# Side-chain swaps in a minibinder against a Streptomyces DUF6299 family protein

The target was a DUF6299 family protein from an unclassified Streptomyces.

Target sequence: MPLRPVLGALGAATAAVLALSTPATAAPGDNLTIDQTARLSADGTVTVYGTYRCFDASGPAFVGAAISQDPSATRYGIGGTRAVCDGAYHRWHDSGTVTSNRLTPGPARVEAALVELRPHNGLPLPHIHASHERNVVLVED

Starting binder sequence: NSKIKKIFRSLKKLVLKQPPKNGSIIFIIFKIMKKYIEELAEENKLSEEDQEEFNELRKRFAEYIYKKYEEQ

Computed backbone of the complex, before any changes:
């Protein structure tokens, strides 16, 4: 029984092409975490928190997150926040308004990715440095 | 030709390479691209014509992603 999936991939695939739905899609030294507690404001703004580390980005880098909450399978992208890939650990937070009345205080699932818009022949192509997903608790402000 | 069209072309390539169940990462990347475009507009690096083009392509791309993952 594997305790840890070892599929190293970037992009979106889980255990397939990109290990986005499992931990450990990270280059050596890269890291991305998600805090256990997220915030839900009365206006439907969701804020997710965590830490990251990345190195040597050639284009702008961001941490972004998506959230879902049972019983709905719908996943909501939150926003995105700039990341600095200087090899140090930084805190991140991603805040955005999600469709009102769809999220409630309580258990939820968050997926996050550290994404660089890396130039390739003049095109900014998404390159995923790390991705993680985690069960969190939404707490009302 | 335009910077906005090049961005959406790169997103389409990413979507075509993704396994069917990775819809969350696609939405994360889409939101990041939206944030980046908004930053360019705020820095006066994006014309109003480019902003209109972005909004139009954003809507069509969202519909494309929805159909792709609905057919899973």
């Amino acid at each position: 029984m594997p305790l840890r999936p070892v599929l190293g991939a970037l992009g979106a695939a889980t255990a397939a092409v990109l290990a986005l739905s499992t931990p450990a899609t990270a280059a050596p030294g890269d890291n991305l975490t998600i805090d256990q507690t997220a915030r839900l404001s009365a206006d439907g703004t969701v804020t997710v928190y965590g830490t990251y580390r990345c190195f040597d980005a050639s284009g702008p880098a961001f941490v972004g997150a998506a959230i879902s909450q049972d019983p709905s399978a719908t996943r909501y992208g939150i926003g995105g926040t700039r990341a600095v890939c200087d090899g140090a650990y930084h805190r991140w937070h991603d805040s955005g308004t999600v469709t009102s009345n769809r999220l409630t205080p309580g258990p939820a699932r968050v997926e996050a990715a550290l994404v660089e818009l890396r130039p390739h022949n003049g095109l900014p192509l998404p390159h995923i440095h790390a991705s993680h997903e985690r069960n969190v608790v939404l707490v009302e402000d | 030709n335009s910077k906005i069209k090049k961005i959406f072309r790169s997103l389409k390539k990413l979507v075509l390479k993704q396994p069917p169940k990775n819809g969350s990462i696609i939405f994360i990347i889409f939101k990041i691209m939206k944030k980046y475009i908004e930053e360019l507009a705020e820095e006066n690096k994006l014309s109003e014509e480019d902003q209109e083009e972005f909004n139009e392509l954003r809507k069509r791309f969202a519909e494309y992603i929805y159909k792709k993952y609905e057919e899973q």

All structures and binding outcomes described here were predicted by computation, not measured.

## Step 1: K3->Y, K31->Q, E70->V

The combination of K3->Y, K31->Q and E70->V was likely an improvement in predicted binding over the starting design. In the binder's first helix, K3 had made no lasting contact, whereas Y3 lay against target L123 and P124, a nonpolar patch suited to a ring. In the second helix, Q31 still met target G77 but exchanged contact with G79 for a hydrogen bond to the I78 backbone. Position 70 stayed outside the interface. The pose shifted, and no swap could be credited alone. This variant became the parent, the design on which further swaps were made.

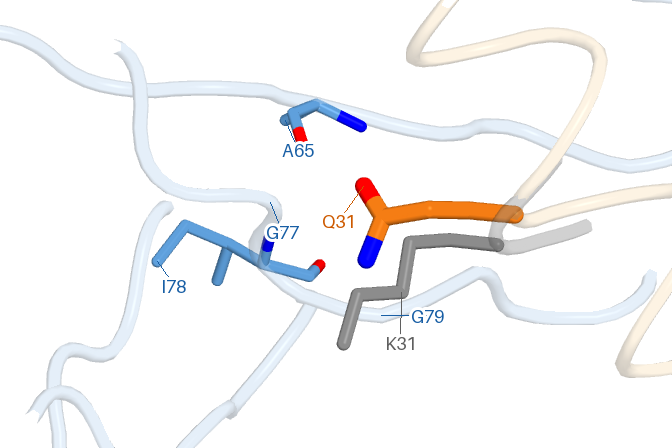
K31->Q beside target G77, I78 and G79, with the old side chain gray, the new one orange and target residues blue. Throughout, dashed lines are the polar contacts of just the one model drawn; some don't hold up in repeat predictions, and the text doesn't count them.

## Step 2: I29->W, K35->L, E39->L

According to the prediction, the I29->W, K35->L, E39->L variant bound far worse than the parent. Binder W29 and L35 kept their respective target partners, P126 and F62. L39 also reached F62 but gave up the salt bridge to target R82. The bulky tryptophan may have displaced the second helix, since the binder moved and its I32 left target G64.

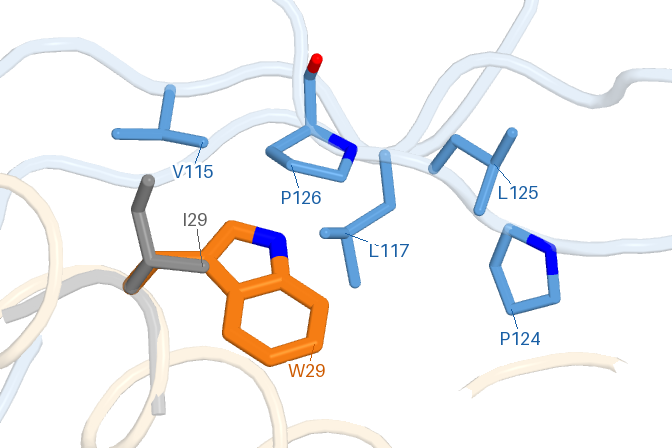
I29->W near target V115, L117 and P126, with the old binder laid onto the new pose.

## Step 3: Y3->F, L11->A, Y36->R, E39->L

With Y3->F, L11->A, Y36->R and E39->L, the binder was predicted to grip far worse than the parent, and it could not be placed reliably. Binder Y36 had covered target P60, F62, L117 and P124, while L11 had rested on P126. Putting a charge on that nonpolar surface and shortening the leucine could both have hurt.

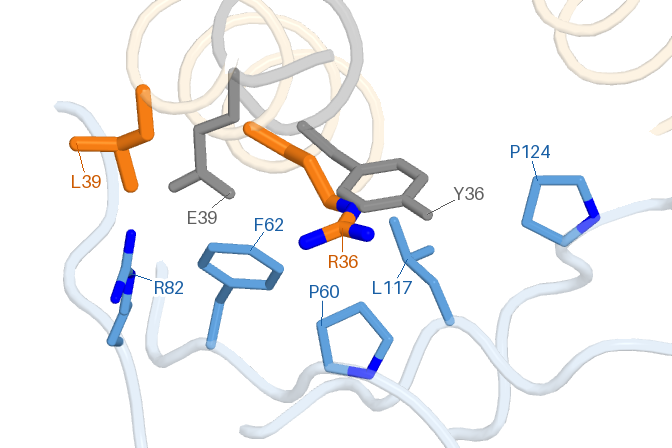
Y36->R and E39->L with target P60, F62, R82 and L117.

## Step 4: K21->E, F27->V, I32->Q, K35->R

The set K21->E, F27->V, I32->Q and K35->R was likely a wash for predicted binding, so the parent was kept. Binder Q32 retained the isoleucine's contacts with target F62 and V115 and hydrogen-bonded to the backbone of F62 and A113. Binder R35 bonded to the target's G80 backbone, while E21 and V27 only grazed target R75 and G77. The first helix lost contacts with target L123, L125 and P126, perhaps offsetting the new bonds.

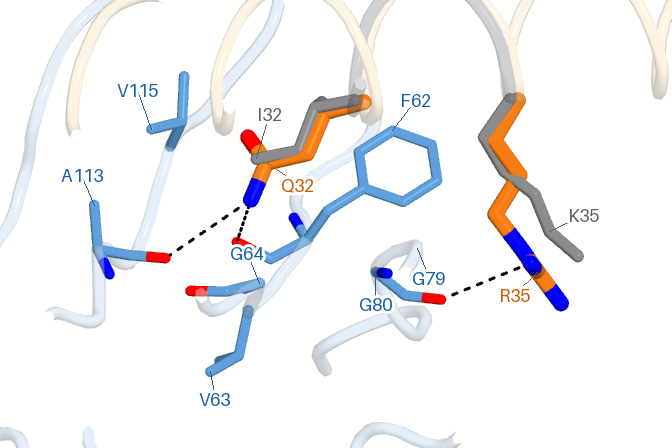
I32->Q and K35->R among target F62, G80, A113 and V115.

## Step 5: S10->D, I25->Y, I32->Q

The S10->D, I25->Y, I32->Q variant was computed to bind far worse than the parent, and no dependable pose emerged. Because Q32 had been tolerated in step 4, suspicion fell on its companions. Binder D10 put a charge where serine had met target L125, and Y25 added bulk where isoleucine had just brushed target A113, I128 and S131.

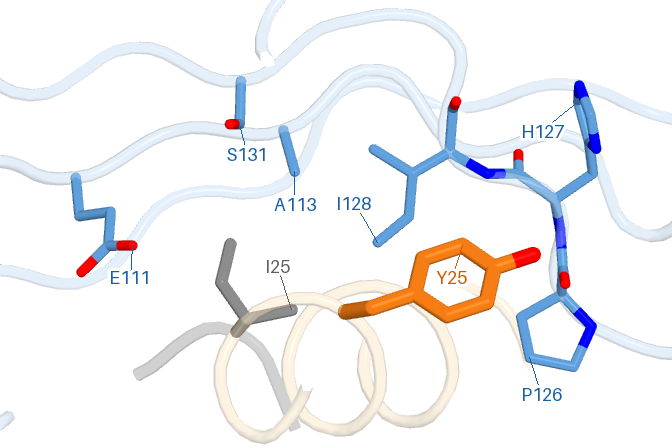
I25->Y near target A113, I128 and S131, with the variant laid onto the parent's pose.

## Step 6: L14->Q, S24->T, F27->H, E39->S

With L14->Q, S24->T, F27->H and E39->S, the binder was expected to grip better, and it became the parent. Binder L14 had only skimmed target P126, and F27 had leaned on G77; Q14 and H27 now hydrogen-bonded to the backbones of those same residues. Binder T24 kept the hydrogen bond to target R75 but not the one to E111, which gained a salt bridge from binder K21. These polar gains plausibly outweighed the loss of binder E39's bridge to target R82.

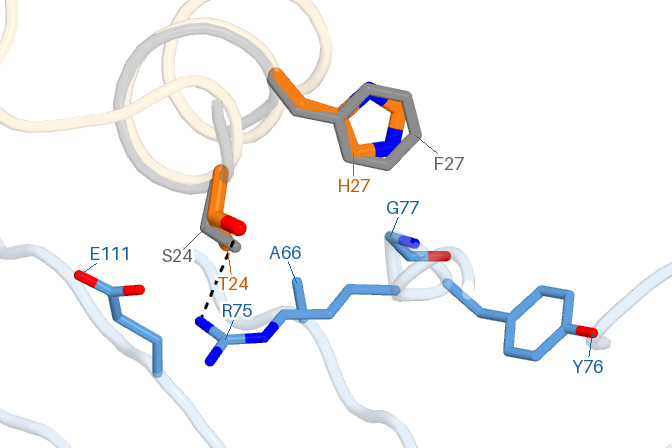
S24->T and F27->H beside target R75, G77 and E111.

## Step 7: S10->G, T24->R, I32->V, Y36->I

Together, S10->G, T24->R, I32->V and Y36->I were likely a large setback for predicted binding, and the binder's placement became uncertain. Its T24 had bonded to target R75, which an arginine might instead repel. Glycine could also have loosened the first helix, and isoleucine at 36 lacked the broad ring that had spanned target P60, F62, L117 and P124.

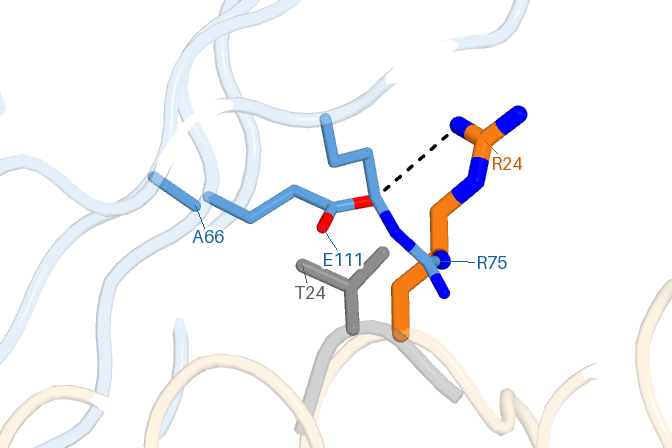
T24->R with target A66, R75 and E111.

## Step 8: Q14->L, N22->R, I32->W, Y36->W

According to the prediction, the Q14->L, N22->R, I32->W, Y36->W variant bound far worse than the parent, with no trustworthy pose. The swaps removed the binder amides that had bonded to the target's P126 backbone and to E111. Binder I32 had fitted among target F62, G64, V115 and L117, a space probably too tight for tryptophan, especially with another one a helical turn away.

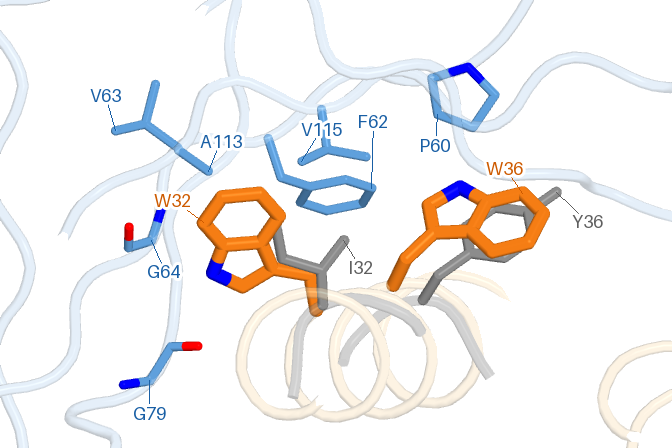
I32->W and Y36->W near target P60, F62, G64 and V115.

## Step 9: K6->Q, S10->A, I32->V, S39->E

With K6->Q, S10->A, I32->V and S39->E, the modelled binder gripped the target better, and all four swaps were carried forward. In a shifted pose, binder E39 restored the salt bridge to target R82 and also touched F62. The smaller V32 left target G64 but still met F62, V115 and L117, so valine alone was unlikely to explain step 7. Binder Q6 and A10 stayed on target L123 and L125, respectively, where alanine plausibly suited both the helix and its nonpolar neighbour.

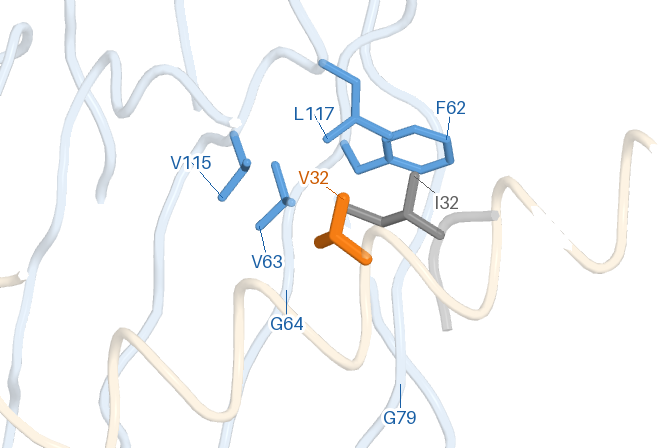
I32->V among target F62, G64, V115 and L117.

## Step 10: I28->F, I29->V, Q31->S, Y69->L

The set I28->F, I29->V, Q31->S and Y69->L was likely a setback in predicted binding relative to the new parent. Binder I28 had lain across target G64, A65, A112 and A113; F28 lost the first two and met E111, suggesting that the ring fitted differently. V29 no longer reached target I128, S31 touched G79 instead of G77, and position 69 remained uninvolved. As the binder shifted, its K21, N22 and I25 all let go of target E111.

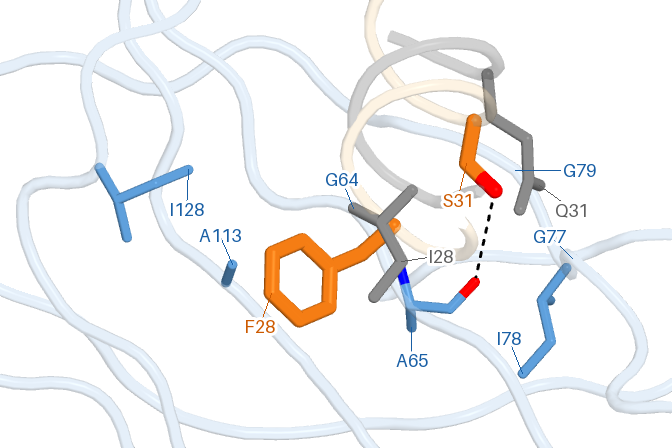
I28->F and Q31->S with target G64, A65, G77, G79 and A113.

## Step 11: Q6->V, T24->F, V32->W, K35->S

The Q6->V, T24->F, V32->W, K35->S variant was predicted to bind far worse than the parent, and its position on the target was unresolved. Binder F24 lacked the hydroxyl suited to bonding with target R75, and S35 was perhaps too short to reach F62. As in step 8, tryptophan at 32 may have crowded the centre of the interface.

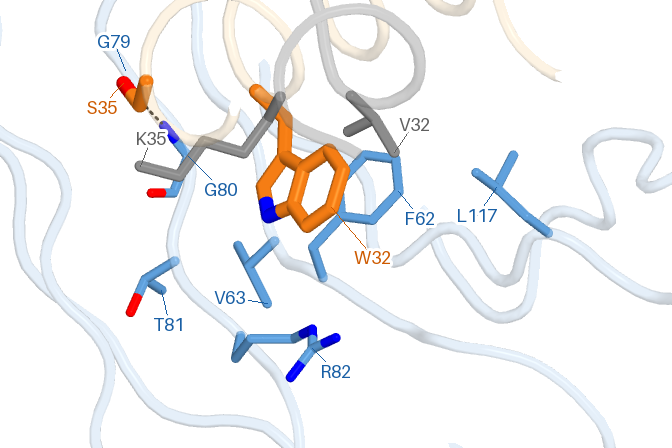
V32->W and K35->S beside target F62, G80 and L117.

## Step 12: Q14->R, P19->R, I25->G, Q31->Y

With Q14->R, P19->R, I25->G and Q31->Y, the computed grip was far worse than the parent's. Binder R14 kept the bond to the target's P126 backbone, Y31 covered target G77 and G79, and R19 found no steady partner. However, G25 lost the isoleucine's contact with target E111, and in the altered pose binder K21, N22 and H27 lost their bonds to the target. Removing a loop proline and placing glycine in the adjoining helix may have unsettled this region.

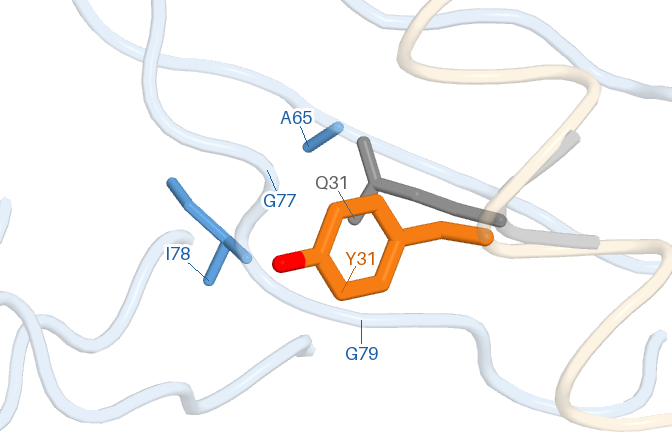
Q31->Y beside target G77, I78 and G79.

## Step 13: Y3->Q, K21->Q, V32->E, Y36->A

Combining Y3->Q, K21->Q, V32->E and Y36->A was likely a severe setback for predicted binding, leaving no credible pose. The binder lost both tyrosines that had touched target P124, along with the charge that had paired with E111. In the parent's arrangement, E32 would also have faced target F62, V115 and L117, probably a costly place to bury a carboxylate.

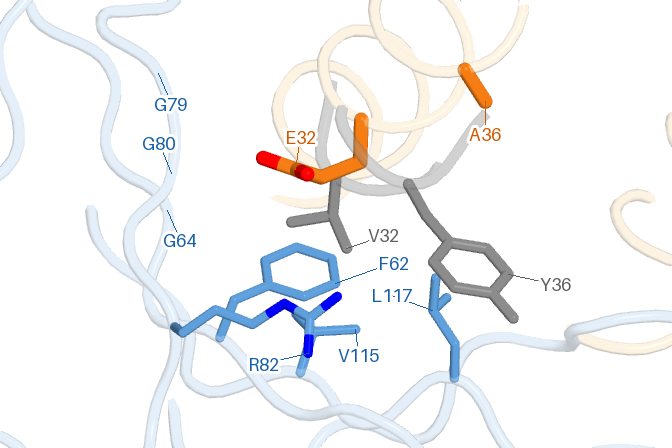
V32->E and Y36->A near target F62, V115 and L117.

## Step 14: A10->G, Q18->L, G23->A, Y69->F

According to the prediction, the A10->G, Q18->L, G23->A, Y69->F variant bound far worse than the parent. Binder G10 scarcely reached target L125, A23 lost a faint contact with target G8, and positions 18 and 69 stayed off the interface. These small local changes did not explain so large a drop, although the pose moved and binder K21 and N22 again parted from target E111.

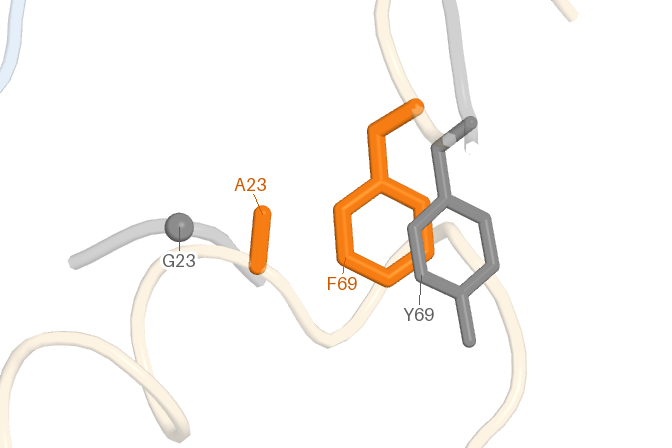
Y69->F and G23->A, with the old binder laid onto the new pose and no target residue near enough to draw.

## Step 15: R9->K, Q14->F, M33->F

With R9->K, Q14->F and M33->F, the binder was expected to grip far worse than the parent. Its F14 rested on target P126 but could not supply glutamine's hydrogen bond. F33 extended from target L117 to P124 and P126, while position 9 remained free. The two rings may have wedged the partners into a poorer fit, as binder A10 left target L125 and K21 and N22 left E111.

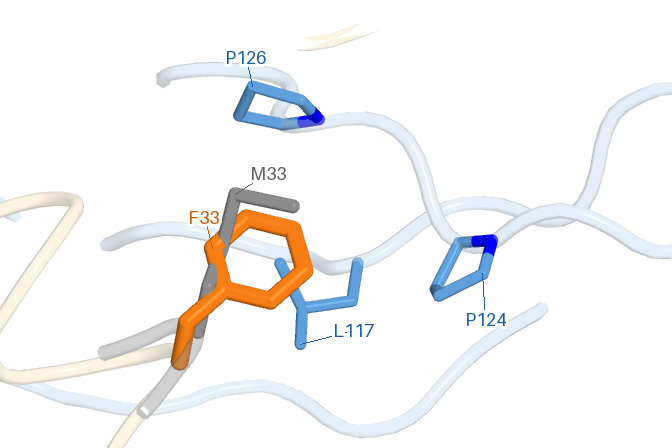
M33->F with target L117, P124 and P126.

## Step 16: P19->W, N22->R, I29->W, Q31->N

The set P19->W, N22->R, I29->W and Q31->N was likely a major setback in predicted binding. Binder N22 had hydrogen-bonded to target E111, which R22 merely brushed despite its complementary charge. W29 stayed on target P126 and I128, N31 touched G77 and G79, and W19 made no lasting contact. The pose shifted, possibly to accommodate W29, and the binder lost both K21's bridge to target E111 and H27's bond to G77.

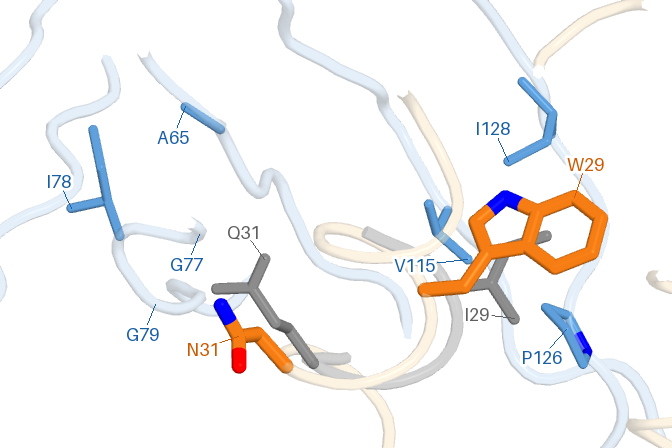
Q31->N and I29->W near target G77, G79, P126 and I128.

## Step 17: A10->L, K21->N, V32->R, Y36->D

The A10->L, K21->N, V32->R, Y36->D variant was computed to bind far worse than the parent and could not be positioned with confidence. Charged residues replaced binder V32 and Y36, which had shared the nonpolar surface around target F62 and L117, and were probably ill suited to it. Binder N21 also lacked the charge needed for a salt bridge with target E111.

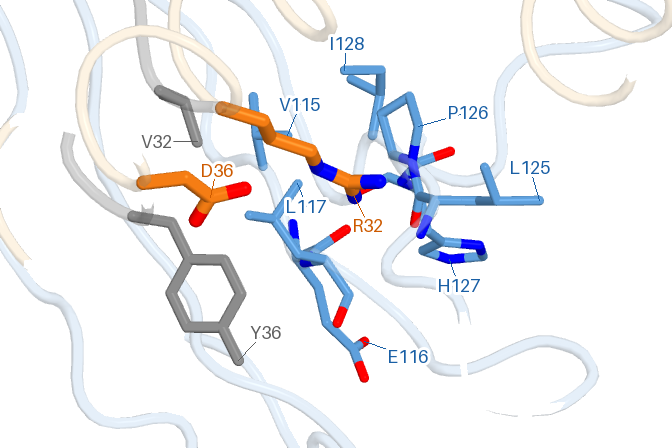
Y36->D and V32->R near target V115, L117 and P126, with the variant laid onto the parent's pose.

## The final design and what the predictions favored

The design from step 9 was the best overall, with a confidently modelled interface and far better predicted binding than the start. It carried K3->Y, K6->Q, S10->A, L14->Q, S24->T, F27->H, K31->Q, I32->V and E70->V, with E39 removed and later restored.

Final binder sequence: NSYIKQIFRALKKQVLKQPPKNGTIIHIIFQVMKKYIEELAEENKLSEEDQEEFNELRKRFAEYIYKKYVEQ

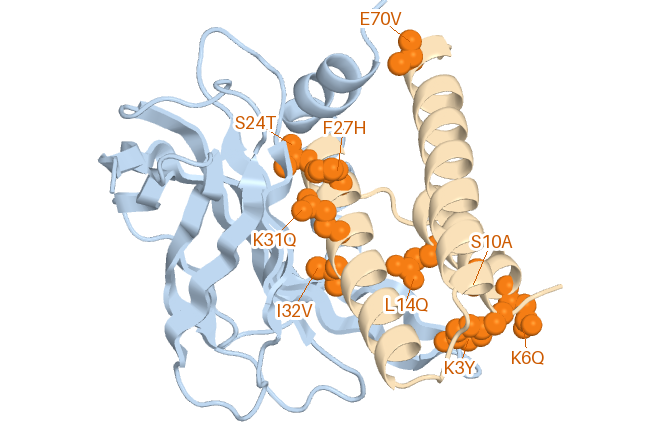
The final complex, with the target pale blue, the binder pale orange and side chains differing from the start as orange spheres.

Because swaps always came in groups, preferences at single positions remained inferences. The predictions favored a nonpolar core on the binder's second helix: I28 over the target's small G64, A65, A112 and A113, I29 on P126 and I128, M33 on L117, and a compact residue at 32 against F62, V115 and L117. Valine or isoleucine served at 32, and glutamine was tolerated once, when it bonded to the target backbone. Binder Y36 completed this core, and every variant that replaced it lacked a reliable pose.

Around the core, the predictions favored binder Y3, I7, A10 and L11 along target L123 to P126, with polar Q14 and H27 bonding to the backbone at target P126 and G77. They also favored a small hydroxyl side chain at binder position 24 for target R75, and binder K21 and N22 for target E111, links repeatedly lost in poorer variants. Binder E39 suited target R82, though one improvement came without it.

The changes to avoid, on these predictions, were charges at binder positions 32 and 36, aromatic bulk at 28, 29, 32 or 33, large side chains at 24, and glycine at helical positions 10 and 25.